# Nanobody swaps against bacterial ribonuclease HII

The starting design is a nanobody that rests all three of its binding loops (CDRs) on a surface of strands and helices in bacterial ribonuclease HII. Nothing here has been assayed: structures and binding effects alike are computed predictions.

Target sequence: MLASRKRDNTKVIAGVDEAGRGSLLGPVVAAAVIMDNALLARPDIRDSKSIGPSARERVFEFIYRNATSISVGVVSHRFIDRYNILNASLEAMKKAVLGLFPQPELVLVDGIHKIPLSIPQECIKKGDKLNKLISAASIVAKVYRDRIMLAYHNDYPVYNLAKNKGYPTKEHLRMLREHGPCSLHRYTFKGVRVNGQAH

Starting nanobody: EVQLVESGGGVVQPGGSLRLSCAASGSNFILLNMYWYRQAAGIERELIATINLVGFTRYVDSVKGRFTISRDNSENTMYLQMNSLRAEDTGLYYCAADSADVEAPPLYWGQGTLVTVSS

Computed backbone of the complex, before any changes:
């Protein structure tokens, strides 16, 4: 499929979620997905945290092959430090939605905050668990952020980003104490700055 | 900074096929949104195909169904498979990319590869 599918008589609805809010390093990644509800009726389309890595990849492949449109928005650690994690998450979601084709008529957003767009929106608290379209978006966001973190691991292997994905595990915090932060770290996050570092 | 190098252009008869390649370096390829543009003589550069970070594609109507954009993250390369070529497809084909993790990123451009469709 080389172009987005259009369904006459059917409202175009997207689901949106992000990954990486709690990480000490790297971007927050949002995904937006337009997909037929009939194709979402699978038990393995669940919030990304509740399925294992290999299952997540298989479900991602299903979503990729069957979605009408998928888009990903990436917002850097520098934006996070400058504008905070909430605004960075909303900006990533905005980028993801704006990359969809066709443009959605309604956006189902994980959480309680609207994206800064004029498109009609419904915010669903814990939407990644309660809504299958948001669940699909959560899987795409998680898979893609994990791939970015693997690439960063090759640049900064000391922090073991391939395993911890930048989250504040005991290992990651130990490496921060021993080696200090790298240029990808979110300097405004608790635990990132070590004694004697001002920047 | 991203460096882009196109290859695969050439001379082909109407109805023929060509495969263009765009090799990228200087940035994490997985973070690039990538694009094909073309420029016919005396006309401004036009966007013809896009491929986003997850590999989802869009095409202008004039190439839809004939051209296929793809990417191979393991080879840091984007492709454009061009089938059923027509005389109006003649022009310079440019690869472009932007870094998805940069606020308002600039477009990076390749040098272009010439495609000539003539009988």
């Amino acid at each position: 499929m080389l172009a987005s599918r259009k369904r006459d008589n059917t409202k175009v609805i997207a689901g949106v979620d992000e990954a990486g809010r709690g990480s000490l390093l790297g971007p927050v990644v949002a995904a937006a997905v337009i997909m037929d509800n009939a194709l979402l009726a699978r038990p393995d389309i669940r919030d990304s945290k509740s399925i294992g890595p290999s299952a997540r990849e298989r479900v991602f492949e299903f979503i990729y092959r069957n979605a009408t449109s998928i888009s990903v928005g990436v917002v850097s650690h520098r934006f996070i430090d400058r504008y905070n994690i909430l605004n960075a998450s909303l900006e990533a979601m905005k980028k993801a939605v704006l990359g969809l084709f066709p443009q959605p008529e309604l956006v189902l957003v994980d959480g309680i905050h609207k994206i800064p767009l004029s498109i009609p929106q419904e915010c669903i608290k814990k939407g990644d668990k309660l809504n299958k379209l948001i669940s699909a978006a959560s899987i795409v966001a998680k898979v893609y952020r994990d791939r970015i973190m693997l690439a960063y691991h090759n640049d900064y292997p000391v922090y073991n980003l391939a395993k911890n994905k930048g989250y504040p595990t005991k290992e990651h915090l130990r490496m921060l104490r021993e080696h200090g932060p790298c240029s990808l770290h979110r300097y405004t996050f608790k635990g990132v700055r070590v004694n004697g570092q001002a920047h | 900074e991203v460096q882009l190098v196109e290859s695969g252009g050439g001379v082909v008869q109407p109805g023929g096929s060509l495969r263009l390649s765009c090799a990228a370096s200087g940035s994490n390829f997985i973070l690039l949104n990538m694009y094909w543009y073309r420029q016919a003589a005396g006309i401004e550069r036009e966007l013809i195909a896009t491929i986003n970070l997850v590999g989802f594609t869009r095409y202008v109507d004039s190439v839809k169904g004939r051209f296929t954009i793809s990417r191979d993250n393991s080879e840091n390369t984007m492709y454009l498979q061009m089938n059923s070529l027509r005389a109006e497809d003649t022009g310079l084909y440019y690869c472009a990319a932007d870094s998805a993790d940069v606020e308002a990123p600039p477009l990076y451009w390749g040098q272009g590869t010439l495609v000539t469709v003539s009988s």

Numbering runs sequentially along each chain and follows no antibody scheme. In CDR1, Ile30 and Leu31 lie along the target helix bearing Tyr144, Arg147, Ile148 and Tyr152. CDR2 covers the target strand around Ile70 and Val72, while CDR3 reaches target Val74 and Phe79. Each mutant is built from and compared with the template, the best design so far.

## Leu31Phe

Leu31Phe in CDR1 is predicted to weaken binding. The ring keeps leucine's contacts with target Ile148 and Tyr152, but binder Ile30 loses its packing and binder Leu53 its backbone hydrogen bond to target Tyr144. The added bulk seems to unsettle its neighbours.

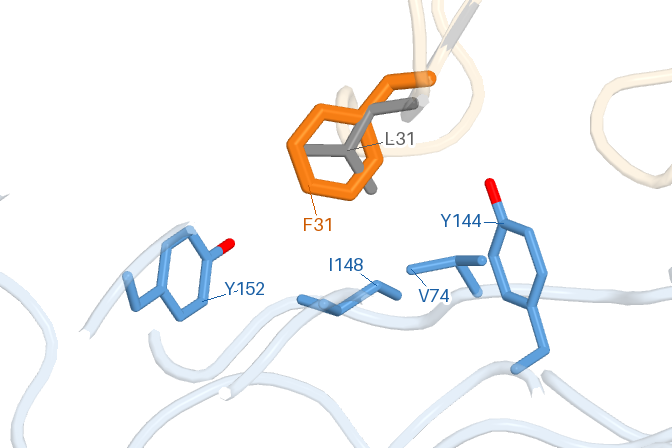
Leu31Phe, with the old side chain gray, the new one orange, and target Val74, Tyr144, Ile148 and Tyr152 blue. Dashes in these pictures mark polar contacts in a single prediction; a bond that most other predictions lack is treated as absent in the text.

## Ile30Val

With Ile30Val in CDR1, predicted affinity falls. The backbone hydrogen bond to target Tyr144 survives, but packing moves from target Tyr144 and Arg147 to Ile148 alone. Valine probably covers too little of the helix.

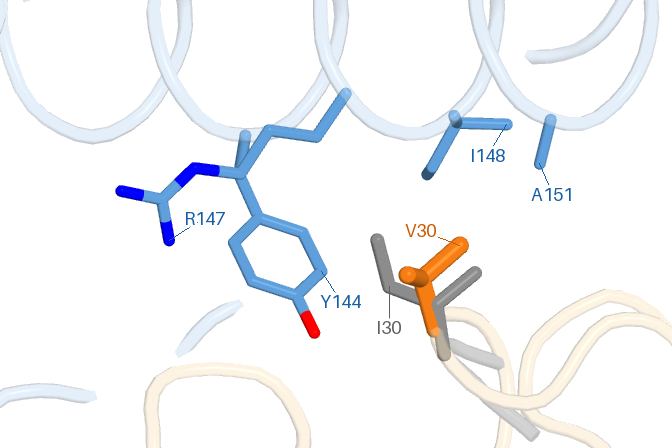
Ile30Val beside target Tyr144, Arg147, Ile148 and Ala151.

## Val102Glu

Val102Glu in CDR3 leaves predicted binding about level, and the template keeps valine. Either side chain only grazes target Lys95, so the new charge gains no salt bridge.

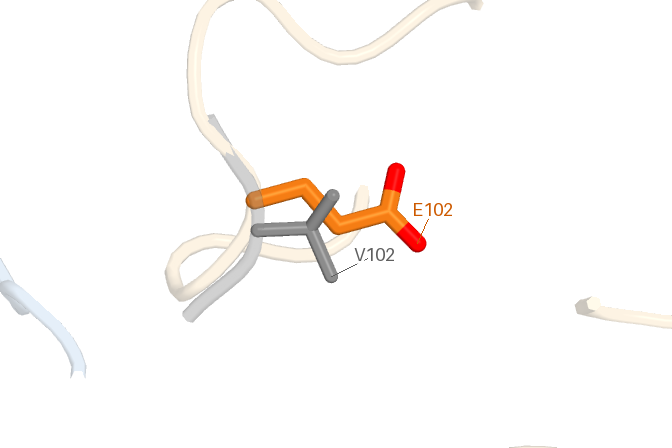
Val102Glu, with no target residue near enough to draw.

## Ala100Glu

The CDR3 mutant Ala100Glu ranks far lower. Alanine sits against target Val74, whereas the mutant cannot be placed reliably on the target. A long, charged side chain probably suits this nonpolar spot poorly.

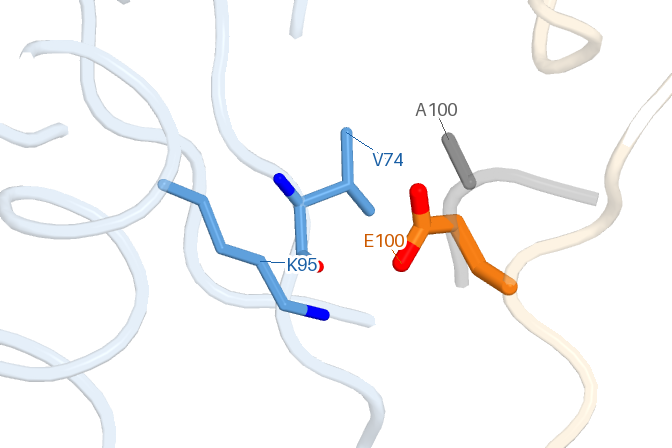
Ala100Glu laid onto the template's pose, with target Val74 and Lys95.

## Asn52Ser

Predicted binding is much weaker with Asn52Ser in CDR2. Asparagine hydrogen-bonds to the backbone of target Ile70, and with serine the binding arrangement becomes uncertain. Serine can form such bonds but may be too short to reach the strand.

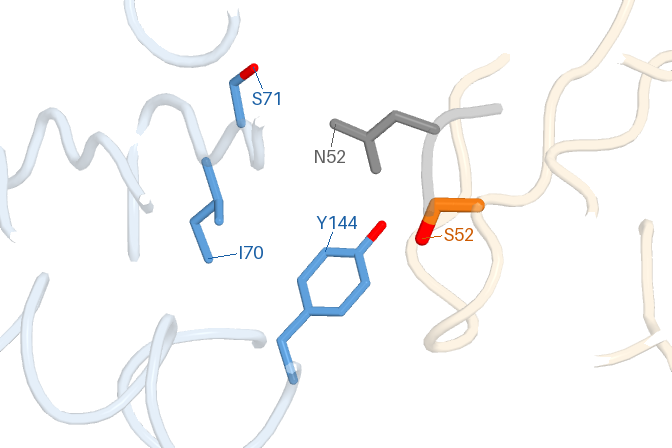
Asn52Ser near target Ile70, Ser71 and Tyr144.

## Leu53Glu

Leu53Glu in CDR2 makes a far poorer predicted binder. Leucine nestles against target Val72 and Tyr144, while the mutant yields no dependable complex. The likely cost is stripping water from a carboxylate in a hydrophobic patch.

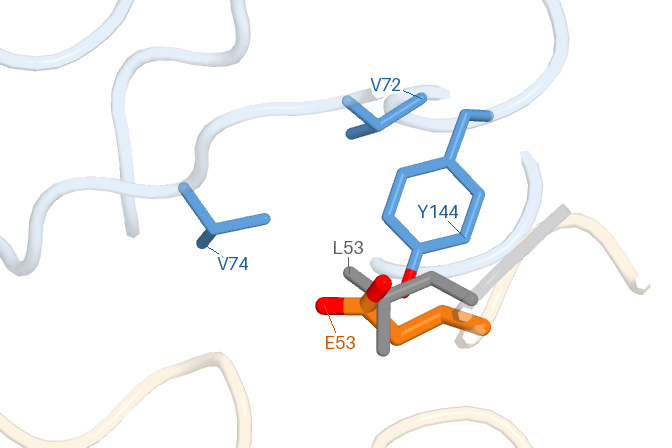
Leu53Glu with target Val72, Val74 and Tyr144.

## Ala100Asp

Predicted affinity falls steeply with Ala100Asp. Alanine's contact with target Val74 again gives way to an uncertain placement. Both acids fare badly, which suggests that charge, extra size or both are unwelcome.

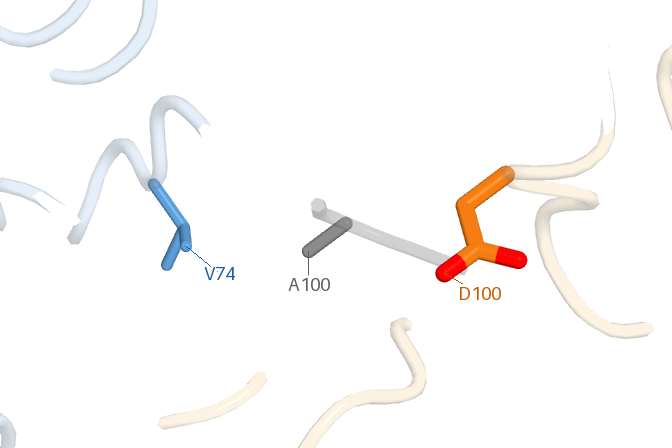
Ala100Asp superimposed on the template's pose, beside target Val74.

## Leu31Met

The Leu31Met mutant ranks lower. Methionine holds on to target Ile148 but gives up Tyr152. Although it is also hydrophobic, its flexible, unbranched chain seems a poorer fit than leucine's.

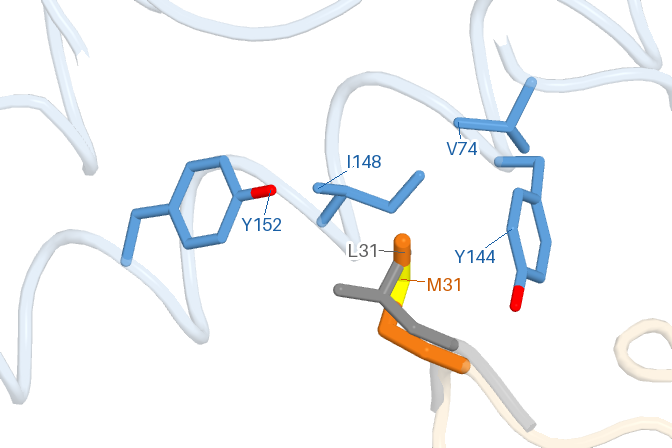
Leu31Met among target Val74, Tyr144, Ile148 and Tyr152.

## Ile30Leu

Ile30Leu is predicted to strengthen binding, and this mutant becomes the template. Leucine retains the backbone hydrogen bond and the contacts with target Tyr144 and Arg147, and adds Ile148. Branching farther from the backbone may let it cover more of the helix.

Elsewhere, binder Asn28 and Asp101 gain contacts with target Tyr152 and Ser76 respectively. Binder Ala100 trades target Val74 for a backbone hydrogen bond to Lys95, and binder Phe56 leaves target Thr68, so the benefit may not be purely local.

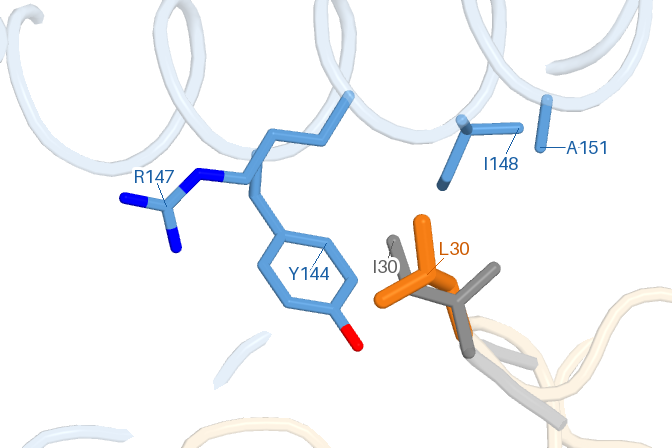
Ile30Leu alongside target Tyr144, Arg147, Ile148 and Ala151.

## Glu103Asp

Glu103Asp in CDR3 gives weaker predicted binding. In the template, glutamate leans on target Phe79 and forms a salt bridge with Lys95, despite the like charge of target Glu91 nearby. Aspartate makes no lasting contact, and binder Asp101 loses target Val74 and Ser76. The charge apparently needs glutamate's reach.

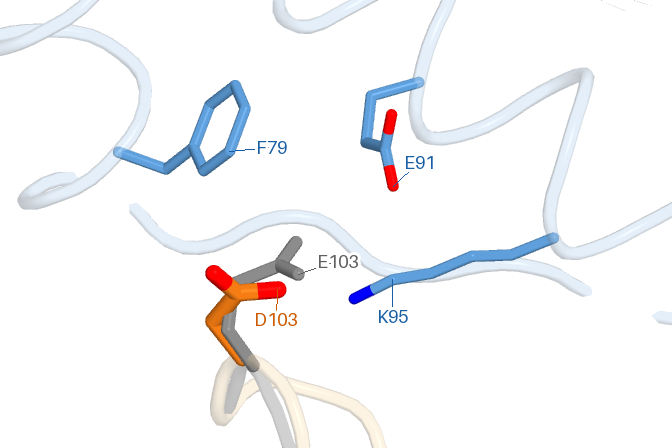
Glu103Asp with target Phe79, Glu91 and Lys95.

## Asn28Tyr

Predicted affinity rises with Asn28Tyr in CDR1, which joins Ile30Leu in the template. Asparagine touches target Tyr152 and hydrogen-bonds to the Ile148 backbone. Tyrosine instead spreads across target Ala151, Tyr152 and Asp155 and hydrogen-bonds to Asp155. A broad ring with a polar tip plausibly suits this partly nonpolar, partly acidic end of the helix.

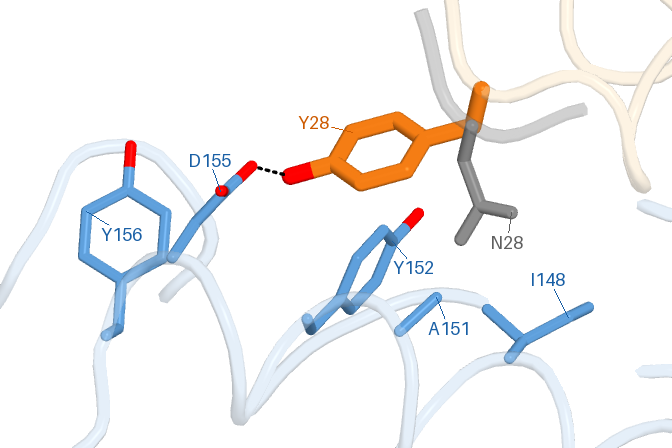
Asn28Tyr near target Ile148, Ala151, Tyr152 and Asp155.

## Phe56Thr

The CDR2 mutant Phe56Thr is a poorer predicted binder. Phenylalanine covers target Tyr64, Ser69 and Ile70, but threonine merely brushes Ile70. Binder Asn52 also loses its hydrogen bond to the strand, so the ring may help hold the loop in place.

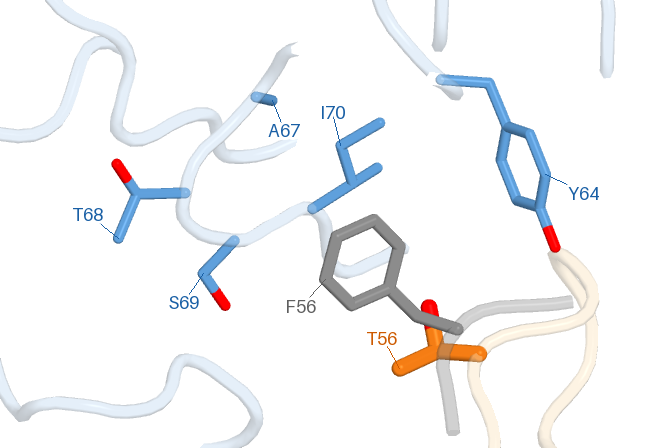
Phe56Thr beside target Tyr64, Ser69 and Ile70.

## Val54Phe

Val54Phe in CDR2 is predicted to weaken binding greatly. The ring keeps valine's contacts with target Ile70, Val72 and Tyr144 and adds Tyr64 and Val140, along with a backbone hydrogen bond to Tyr64. However, binder Asn52 loses its bond to the strand. Crowding may outweigh the additions, though the contacts alone do not explain so large a drop.

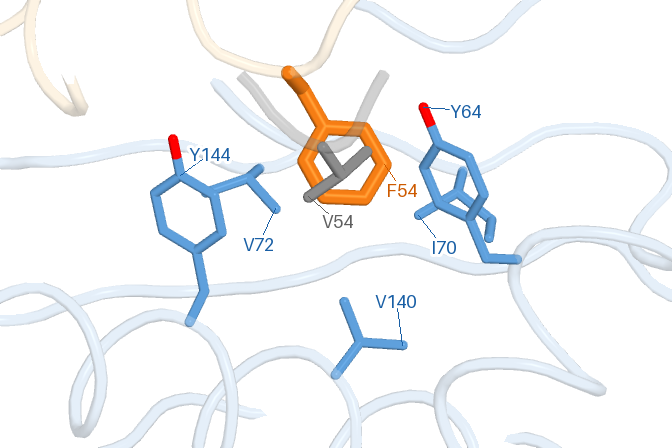
Val54Phe among target Tyr64, Ile70, Val72, Val140 and Tyr144.

## Leu31Ser

Leu31Ser ranks far below the template. Leucine now bridges target Val74 and Ile148, while serine scarcely reaches Val74. Binder Val54 loses target Val72, and CDR3 exchanges contacts at target Val74 and Lys95 for others at Phe79, Arg82 and Tyr83. A small polar residue probably leaves a hydrophobic gap that these cannot offset.

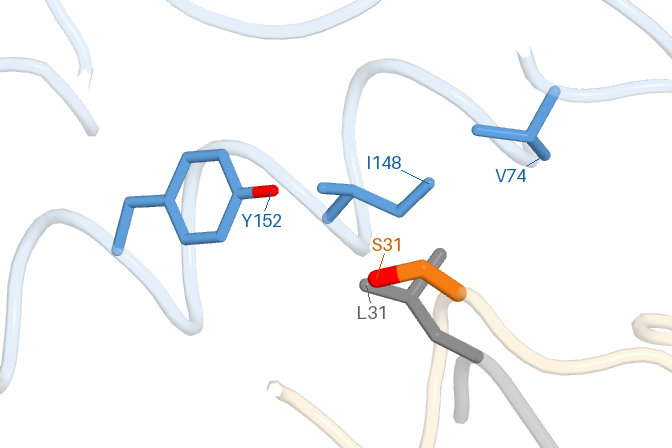
Leu31Ser with target Val74, Ile148 and Tyr152.

## Tyr28Ser

With Tyr28Ser, predicted affinity falls sharply. Serine keeps none of tyrosine's contacts with target Ala151, Tyr152 and Asp155, and binder Phe56 loses target Tyr64. A hydroxyl seems of little use without the ring that carries it to the helix.

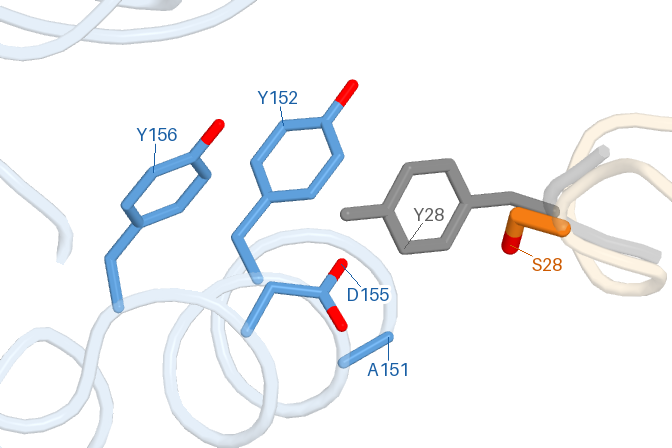
Tyr28Ser near target Ala151, Tyr152, Asp155 and Tyr156.

## Phe56Tyr

Predicted binding is weaker with Phe56Tyr. The ring still covers target Tyr64, Ser69 and Ile70, and its hydroxyl bonds to the backbones of target Tyr64 and Ala67. These contacts do not account for the loss; the new bonds may fail to repay the cost of removing the hydroxyl from water.

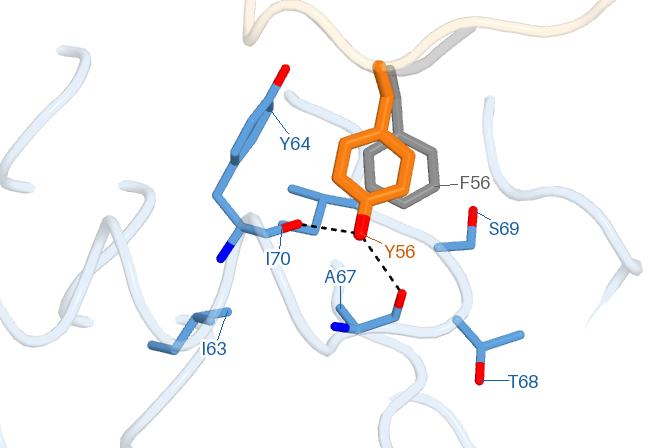
Phe56Tyr alongside target Tyr64, Ala67, Ser69 and Ile70.

## Leu53Val

The Leu53Val mutant ranks lower. Valine keeps leucine's contacts with target Val72 and Tyr144, including the backbone hydrogen bond, but the nanobody shifts. New contacts form elsewhere, while binder Tyr28 loses target Ala151 and binder Val54 loses target Ile70. Seating the shorter side chain may pull its neighbours out of position.

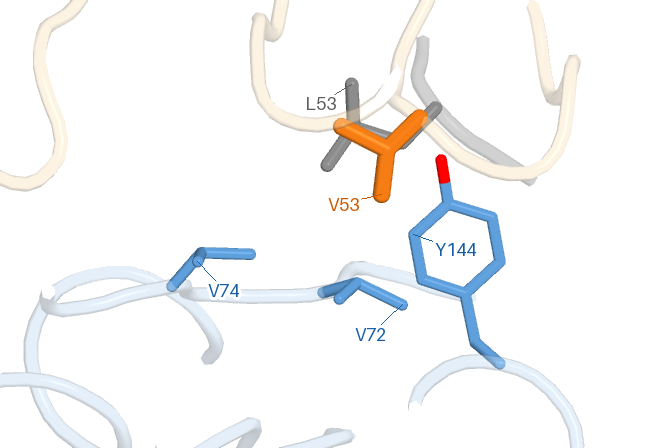
Leu53Val beside target Val72, Val74 and Tyr144.

## Leu53Phe

Leu53Phe is predicted to weaken binding. The ring lies against target Val72 and Val74, abandoning leucine's packing and backbone hydrogen bond with Tyr144. Binder Val54 gains backbone hydrogen bonds, but binder Leu30 and Asn52 lose their bonds to target Tyr144 and Ile70 respectively. The site appears to need leucine's size as well as its hydrophobicity.

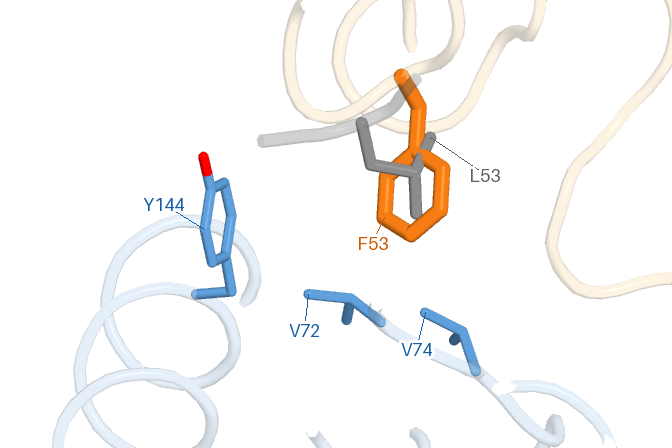
Leu53Phe near target Val72, Val74 and Tyr144.

## Asn28Tyr with Ile30Leu

The best design overall carries Asn28Tyr and Ile30Leu. It ranks far higher than the starting nanobody, and its interface is predicted with confidence.

Final nanobody: EVQLVESGGGVVQPGGSLRLSCAASGSYFLLLNMYWYRQAAGIERELIATINLVGFTRYVDSVKGRFTISRDNSENTMYLQMNSLRAEDTGLYYCAADSADVEAPPLYWGQGTLVTVSS

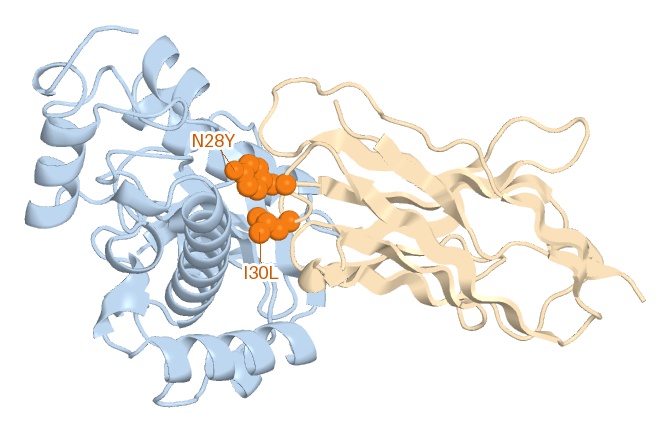
The whole final complex, with the target pale blue, the binder pale orange, and the Asn28Tyr and Ile30Leu side chains as orange spheres.

## What the predictions favor

Along the target helix from Tyr144 to Asp155, the predictions favor tyrosine at binder position 28, for coverage and a hydrogen bond, and leucines at 30 and 31. Over the target strand at Ile70 and Val72, they favor the original CDR2: Asn52 to bond to the backbone, aliphatic Leu53, compact Val54 and the plain aromatic ring of Phe56. In CDR3, they favor small, neutral Ala100 and a Glu103 long enough to reach target Lys95, while binder position 102 accepts valine or glutamate.

The swaps to avoid are acids at binder positions 53 and 100, shorter side chains at the main contacts, phenylalanine at 31, 53 or 54, methionine at 31 and tyrosine at 56. On this surface, extra contacts do not reliably mean stronger predicted binding, and the shape of a side chain appears to matter as much as its chemistry.